Designing a minibinder against a PilZ domain-containing protein

The target was a PilZ domain-containing protein from Sphingomonadales. Its site spanned a helical stretch near the N-terminus, a helix near the C-terminus, and neighboring strands and loops. The starting binder was a helical protein of 74 residues.

Target sequence: MPNSVFANLDHVMRSRDPSVEQRRAKRHLVDLVSHVTARGQTHGVRVINISALGLMCRSDESLLTGERITIWLPVVKDYAAEIRWAENGRVGMEFLTPVSPRLYDAMMALIPPRQTAW

Starting binder sequence: LSELLKYLNEEARFILKESIEGIAYLKRKLKKNPNDPVARKFNIERIDFYEQVIERILAFAEEQMEEEEEEEEQ

Structure prediction before any mutation:
Amino acid sequence: MPNSVFANLDHVMRSRDPSVEQRRAKRHLVDLVSHVTARGQTHGVRVINISALGLMCRSDESLLTGERITIWLPVVKDYAAEIRWAENGRVGMEFLTPVSPRLYDAMMALIPPRQTAW
Amino acid sequence: LSELLKYLNEEARFILKESIEGIAYLKRKLKKNPNDPVARKFNIERIDFYEQVIERILAFAEEQMEEEEEEEEQ
């Protein structure tokens, strides 16, 4: 049985037709611990959902609307984004450049599937 | 290593390449910013993550090679 952390990667590797493309604008529920660098300071965040256009995360540190930051993501590395809203510890951001389909598929293969709502 | 690549589809090969390059990228960041303990901790964890990805991909390729050999024996 594949390890649940790598379930998406295992699926991609076992596919004889590796068409794992998903609609790019569709948001996917995820559970990814990552980090943001803002104003030269690095903070841990937990990514809750993601699309090729942006993501929503939980952040214990303040992030300011309109602020440009980088967020680490698998494959695309330190990725530039702009904070669109921040409320109650939740933060929405838009990538300055949409993630290309090939890079998005590879990134999603490395993100563990969300097992529960919590 | 090159012998195992034939057991990987195109997307798996791409992910393998990106993971190796991801480690190299993170090691360079660790050398540039040695005095940021928060970033250092995250970067070390991400290198370990990429190492696990590479290990999983190579283990899959080895499994496929062994299955091919077993089919040939039957």

Binding was never measured: all structures and effects described here came from a structure prediction model. Each variant was built on the best design so far and compared with it. Replacements always refer to the binder, and the target's residues are marked as such.

1. In p.Glu21Leu/p.Val53Leu/p.Ile57Ala/p.Phe60Glu, Glu21 had grazed target Lys77, while Val53 had rested on target Phe6 and Leu110, Ile57 on target Leu9 and Met13, and Phe60 on target Met13 and Arg14. The variant was predicted to be strongly deleterious and could not be placed reliably. Shrinking one hydrophobic side chain and charging another probably undermined the packing of helix 3.

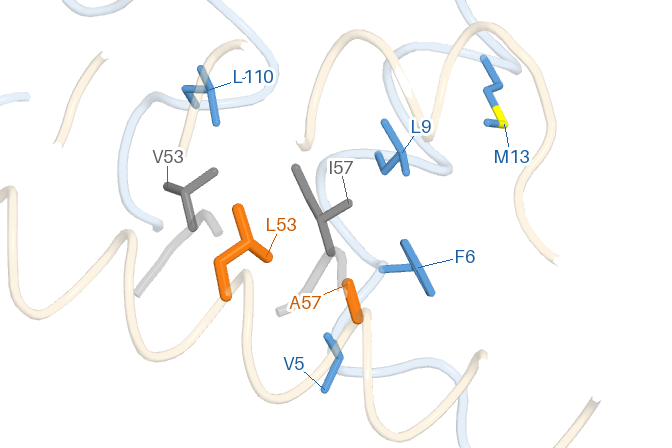
Binder p.Val53Leu/p.Ile57Ala near target Phe6, Leu9, Met13 and Leu110, with old side chains gray, new ones orange and target residues blue. The close-ups each come from a single predicted structure, whose polar contacts are dashed; the discussion ignores those that don't recur across predictions.

2. The variant p.Glu18Pro/p.Phe42Leu/p.Gln52Asn/p.Phe60Tyr altered Glu18, which had touched target Val75 and paired with target Lys77, and Phe42, which had covered target His35 and Thr42 through Gly44. Gln52 had met target Phe6, and Phe60 target Met13 and Arg14. Affinity was expected to fall sharply, and no dependable binding mode emerged. Proline lacks a backbone amide hydrogen and may have disrupted helix 2.

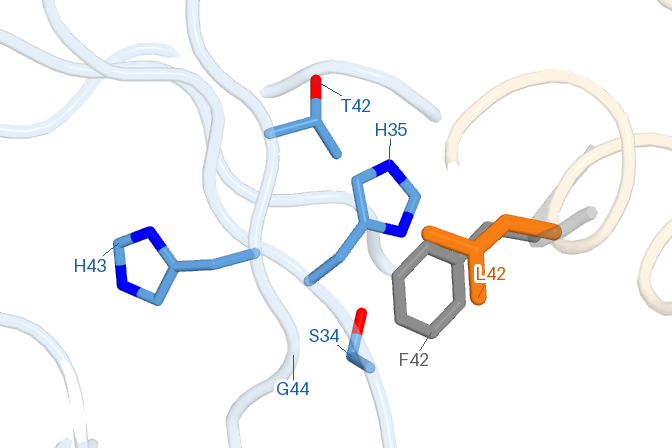
Binder p.Phe42Leu near target His35, Thr42 and Gly44.

3. Before p.Phe14Ser/p.Arg56Tyr, Phe14 had lain against target Arg102, Leu103 and Ala106, and Arg56 against target Phe6 and Leu9, with a salt bridge to target Asp10. The pair was computed to be highly unfavorable. Tyr56 hydrogen-bonded to target Asp10 and added target Met13, but Ser14 made no lasting contact. Losing the Phe14 ring was the likelier cause, since serine cannot cover a nonpolar patch.

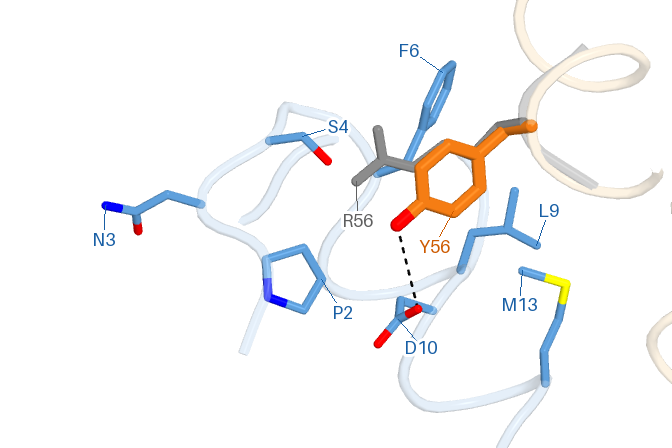
Binder p.Arg56Tyr near target Phe6, Leu9, Asp10 and Met13.

4. With p.Asn43Tyr/p.Arg56Lys, the changes fell on Asn43, which had only brushed target His35, and again on Arg56, the partner of target Asp10. The result was predicted to be neutral and was not kept. Tyr43 stayed marginal, and Lys56 lost target Phe6 but retained target Leu9 and the salt bridge, suggesting that either positive side chain could serve.

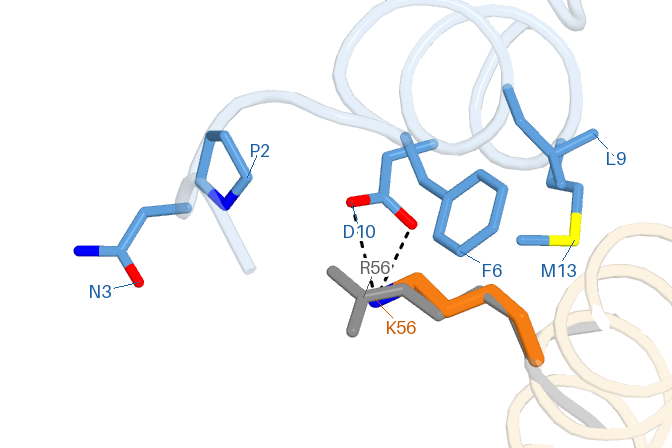
Binder p.Arg56Lys near target Phe6, Leu9 and Asp10.

5. In p.Glu11Ile/p.Phe42Thr, Glu11 had touched target Pro18 and formed a salt bridge with target Arg102, and Phe42 had spread over the strand residues around target His35. This variant was expected to enhance affinity and became the best design so far. Ile11 packed against target Val12, Pro18 and Asp105, whereas binder Thr42 kept only target His35. Elsewhere, Leu26 reached target Trp72 and Phe49 reached target Phe6. Nonpolar packing at position 11 plausibly outweighed the lost salt bridge, although neither replacement was tried alone.

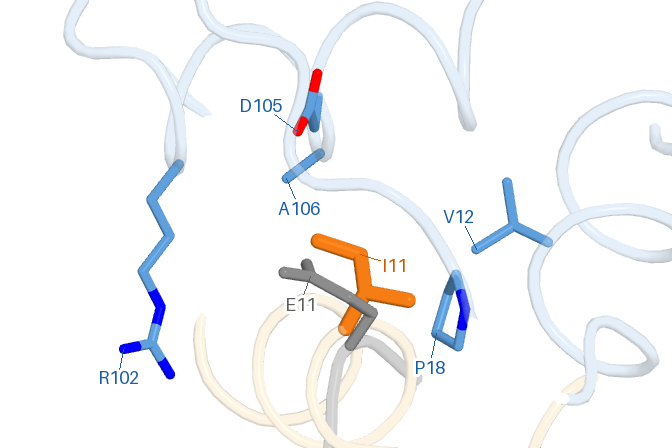
Binder p.Glu11Ile near target Val12, Pro18, Arg102 and Asp105.

6. The replacements p.Glu18Ile/p.Tyr50Ser involved Glu18, then resting on target Val75, and Tyr50, which had packed on target Trp72 and hydrogen-bonded to the backbone of target Val75. They were predicted to be severely deleterious. Ile18 preserved its contact, but Ser50 lost both. Serine has a hydroxyl too, yet was presumably too short to do tyrosine's job.

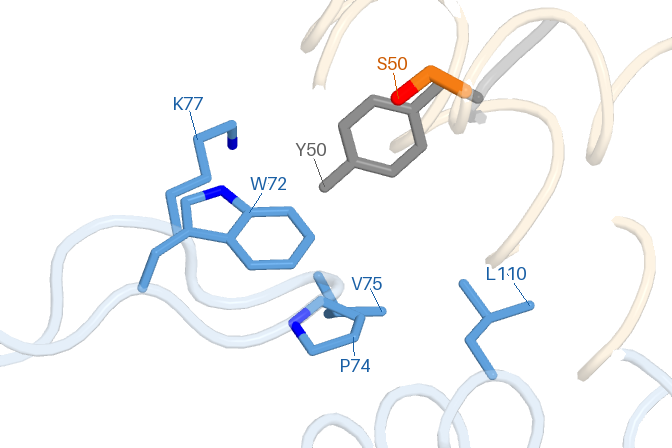
Binder p.Tyr50Ser near target Trp72 and Val75.

7. Ahead of p.Ile15Leu/p.Leu26Tyr/p.Gln52Met/p.Val53Met, Ile15 had contacted target Leu9, Ala106 and Leu110, and Leu26 target Trp72. Gln52 and Val53 had shared target Phe6, with Val53 also on target Leu110. A large reduction in affinity was expected. Leu15 lost target Leu9 and Tyr50 left target Trp72, although Tyr26 hydrogen-bonded to that tryptophan and Met53 reached target Leu9. Shape, as well as hydrophobicity, appeared to matter here.

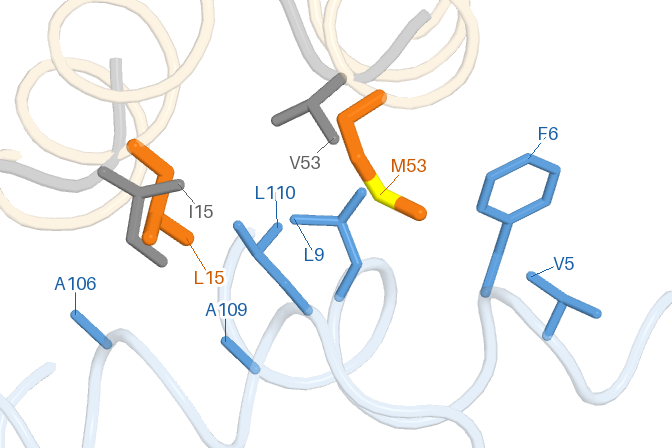
Binder p.Ile15Leu/p.Val53Met near target Phe6, Leu9, Ala106 and Leu110.

8. The variant p.Phe14Gln/p.Tyr25Asp/p.Phe49Met/p.Tyr50Met exchanged aromatic residues. Phe14 had covered target Arg102, Leu103 and Ala106; Tyr25 target Trp72, Lys77 and Asp78; Phe49 target Phe6 and Leu110; and Tyr50 target Trp72 and Val75. The set was computed to be unfavorable. Asp25 and Met49 fell out of contact, Gln14 lost target Arg102, and Met50 held only target Trp72. The rings probably supplied surface and hydrogen bonds that their substitutes did not.

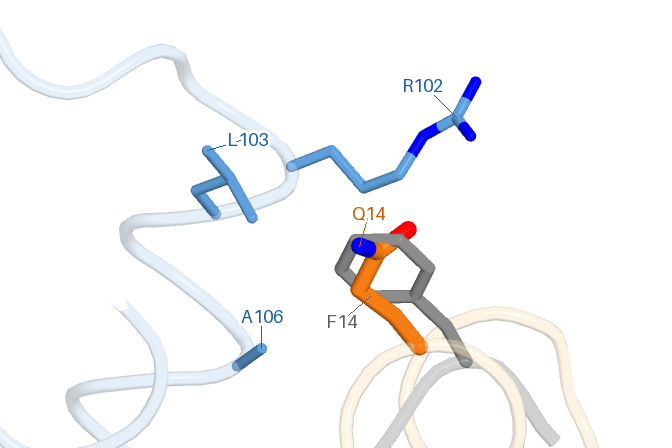
Binder p.Phe14Gln near target Arg102, Leu103 and Ala106.

9. In p.Ile11Leu/p.Val38Leu/p.Ala39Leu/p.Thr42Phe, Ile11 had touched target Val12, Pro18 and Asp105, and binder Thr42 target His35, while Val38 and Ala39 had no stable partners. The combination was predicted to be beneficial and was carried forward. Leu11 added target Ala106, Leu38 reached target Thr42, Leu39 met target His35, and the restored Phe42 covered target Ser34, His35 and Gly44. Binder Asp36 also hydrogen-bonded to target Thr42. Larger nonpolar side chains seemed to close the gap to the strands, though the credit could not be divided.

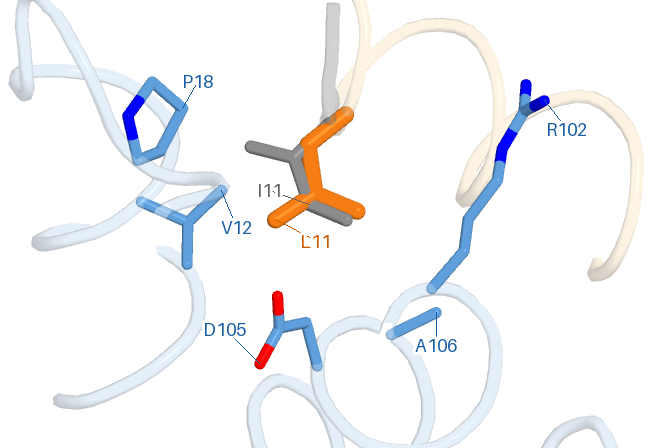
Binder p.Ile11Leu near target Val12, Pro18, Asp105 and Ala106.

10. Next came p.Leu11Trp/p.Leu38Thr/p.Leu39Asp/p.Phe60Leu. The leucines had made the contacts just described, and Phe60 had lain on target Met13 and Arg14. The computed effect was highly unfavorable, leaving the binder's position uncertain. Tryptophan may have crowded its site while the polar replacements weakened packing on the strands.

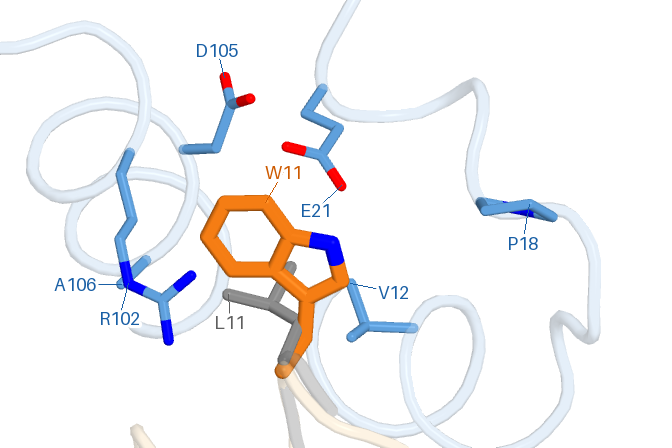
Binder p.Leu11Trp near target Val12, Pro18, Asp105 and Ala106.

11. In p.Lys27Glu/p.Arg46Tyr, Lys27 had made no persistent contact, whereas Arg46 had hydrogen-bonded to target Ser34 and His35 and packed on target His35 and Trp72. The variant was expected to reduce affinity greatly. Tyr46 engaged the same residues and Glu27 touched nothing, but Leu11 lost target Pro18 and Asp105, and Ile15 lost target Leu9. Contacts at the replaced positions did not explain the result.

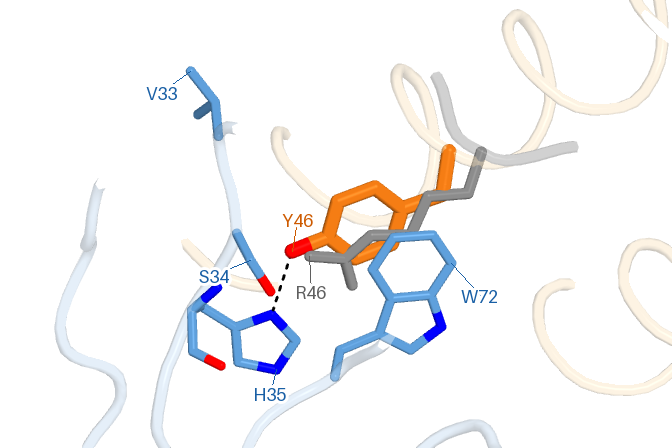
Binder p.Arg46Tyr near target Ser34, His35 and Trp72.

12. The variant p.Glu10Asp/p.Arg46Tyr again replaced Arg46, beside target Ser34, His35 and Trp72, this time with Glu10, which had no steady partner. Little change in affinity was predicted, and the best design so far stood. Asp10 stayed out of contact, and Tyr46 again hydrogen-bonded to target His35. Tyrosine thus seemed tolerable, casting suspicion on p.Lys27Glu in the previous variant.

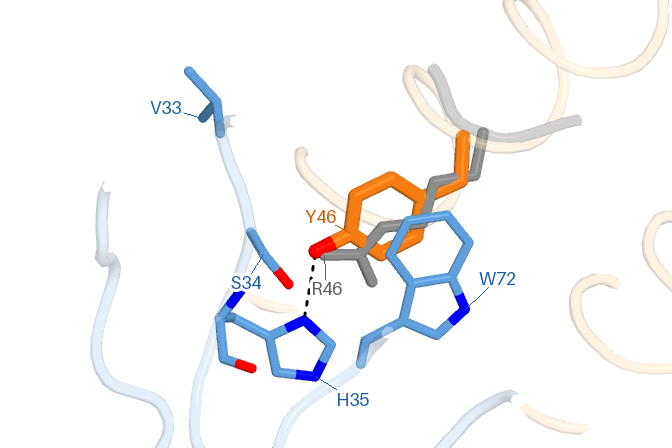
Binder p.Arg46Tyr beside target Val33, Ser34, His35 and Trp72.

13. Before p.Leu11Phe/p.Tyr25Leu/p.Tyr50Leu/p.Arg56Tyr, Leu11 had sat among target Val12, Pro18, Asp105 and Ala106. Tyr25 and Tyr50 had hydrogen-bonded to target Asp78 and Val75, respectively, and Arg56 had paired with target Asp10. The variant was predicted to be deleterious. Phe11 lost target Pro18, Leu25 kept only target Lys77, and Leu50 disengaged. Tyr56 spread onto target Asn3 and Met13, but apparently could not offset these losses.

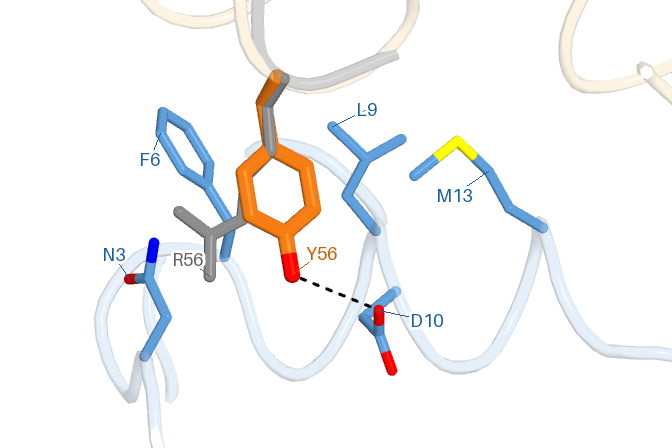
Binder p.Arg56Tyr near target Asn3, Phe6, Asp10 and Met13.

14. In p.Ile15Tyr/p.Tyr25Pro/p.Leu39Ser/p.Val53Met, Ile15 had fitted among target Leu9, Ala106 and Leu110, and Val53 against target Phe6 and Leu110. Tyr25 had engaged target Lys77 and Asp78, and Leu39 target His35. Affinity was expected to drop steeply, and the model gave no trustworthy complex. A bulky ring at position 15 and a proline within helix 2 were both plausible causes.

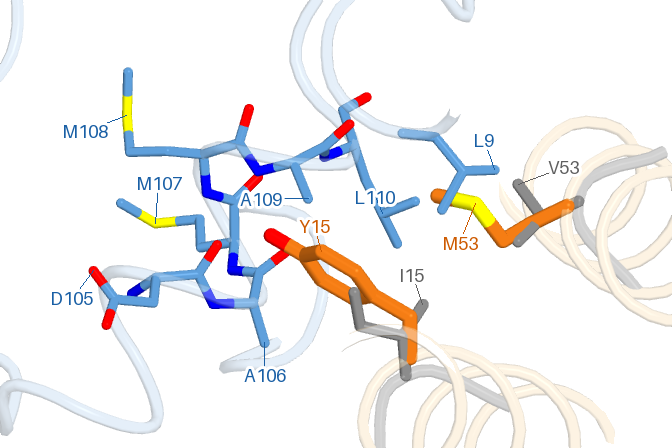
Binder p.Ile15Tyr/p.Val53Met, superimposed on the earlier design's pose, near target Leu9, Ala106 and Leu110.

15. The pair p.Glu18Lys/p.Arg46Tyr changed Glu18, which had touched target Val75 and formed a salt bridge with target Lys77, and Arg46, the neighbor of target His35 and Trp72. It was computed to be unfavorable. Lys18 kept target Val75 but lost the salt bridge, and the binder shifted, loosening Leu11. Since Tyr46 made the same contacts as in the neutral variant 12, repulsion between the two lysines was a reasonable inference.

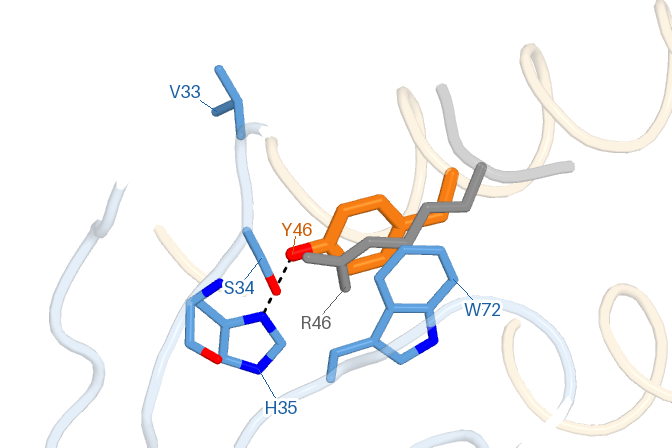
Binder p.Arg46Tyr with target Ser34, His35 and Trp72.

16. In p.Asn9Tyr/p.Phe14Glu/p.Arg56Leu/p.Phe60His, Asn9 had hydrogen-bonded to the backbone of target Val12 and Ser15. Phe14 had covered target Arg102, Leu103 and Ala106, Arg56 target Phe6 and Asp10, and Phe60 target Met13 and Arg14. The prediction was strongly deleterious. Glu14 retained only target Arg102, and the other new residues made no stable contact. Polar anchors and aromatic packing vanished together, which probably accounted for the decline.

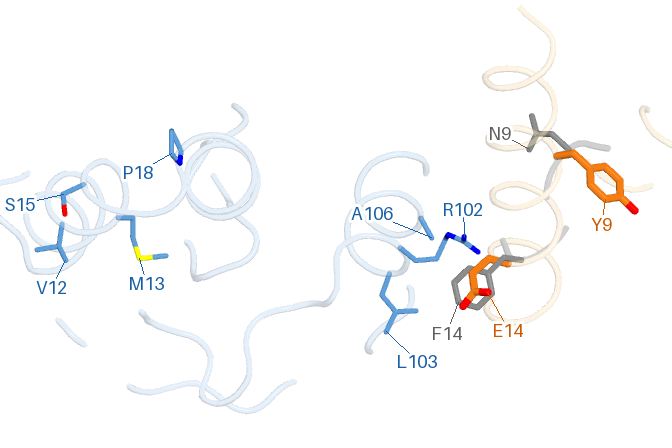
Binder p.Phe14Glu/p.Asn9Tyr near target Val12, Ser15, Arg102, Leu103 and Ala106.

17. With p.Ile15Met/p.Tyr25Phe/p.Leu38Met/p.Phe60Lys, the former partners were target Leu9, Ala106 and Leu110 for Ile15, target Lys77 and Asp78 for Tyr25, target Thr42 for Leu38, and target Met13 and Arg14 for Phe60. The variant was expected to reduce affinity drastically, and its placement was unreliable. Phenylalanine lacked the hydroxyl that had bonded to target Asp78, and Lys60 may have been repelled by target Arg14.

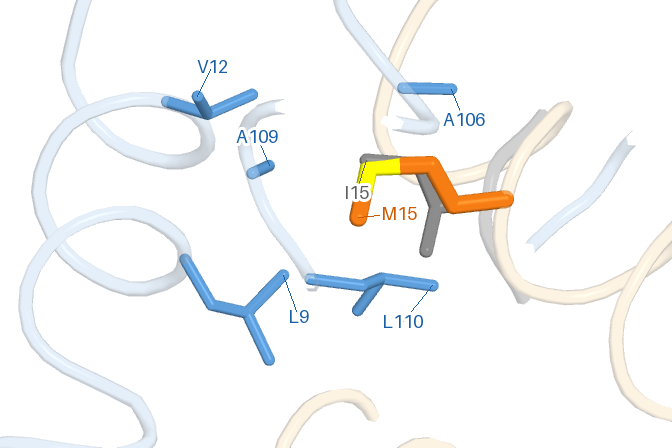
Binder p.Ile15Met near target Leu9, Ala106 and Leu110.

The best design overall was variant 9, which differed from the start by p.Glu11Leu/p.Val38Leu/p.Ala39Leu. Its interface was modelled with confidence, and it was predicted to bind far better than the starting binder.

Final binder sequence: LSELLKYLNELARFILKESIEGIAYLKRKLKKNPNDPLLRKFNIERIDFYEQVIERILAFAEEQMEEEEEEEEQ

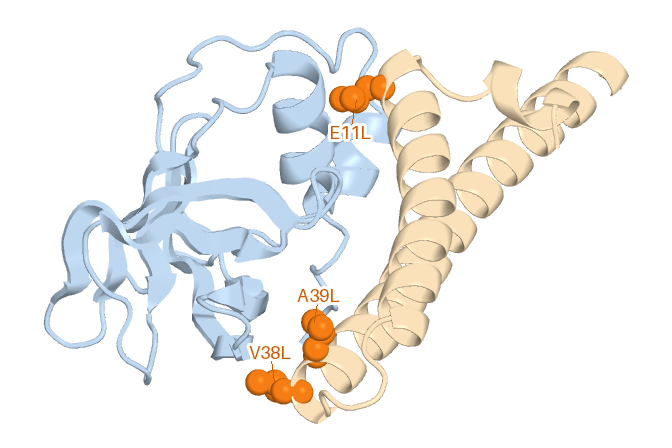
The final complex, with the target pale blue, the binder pale orange and side chains that differ from the start as orange spheres.

The predictions favored a hydrophobic face against the target's helices: a medium aliphatic residue at binder position 11, Phe14 and Ile15 in helix 2, and Phe49, Val53, Ile57 and Phe60 in helix 3. Against the strands around target His35 and Thr42, they favored Leu38, Leu39 and Phe42, with arginine or possibly tyrosine at position 46.

The favored polar anchors were Asn9 and Tyr50 on the target backbone, Tyr25 on target Asp78, Glu18 opposite target Lys77, and a positive residue at position 56 opposite target Asp10. The predictions argued against prolines in helix 2, small or polar substitutes for the interface aromatics, large rings at positions 11 and 15, and like charges facing each other. Because replacements were always made in groups, these preferences for individual positions remained inferences.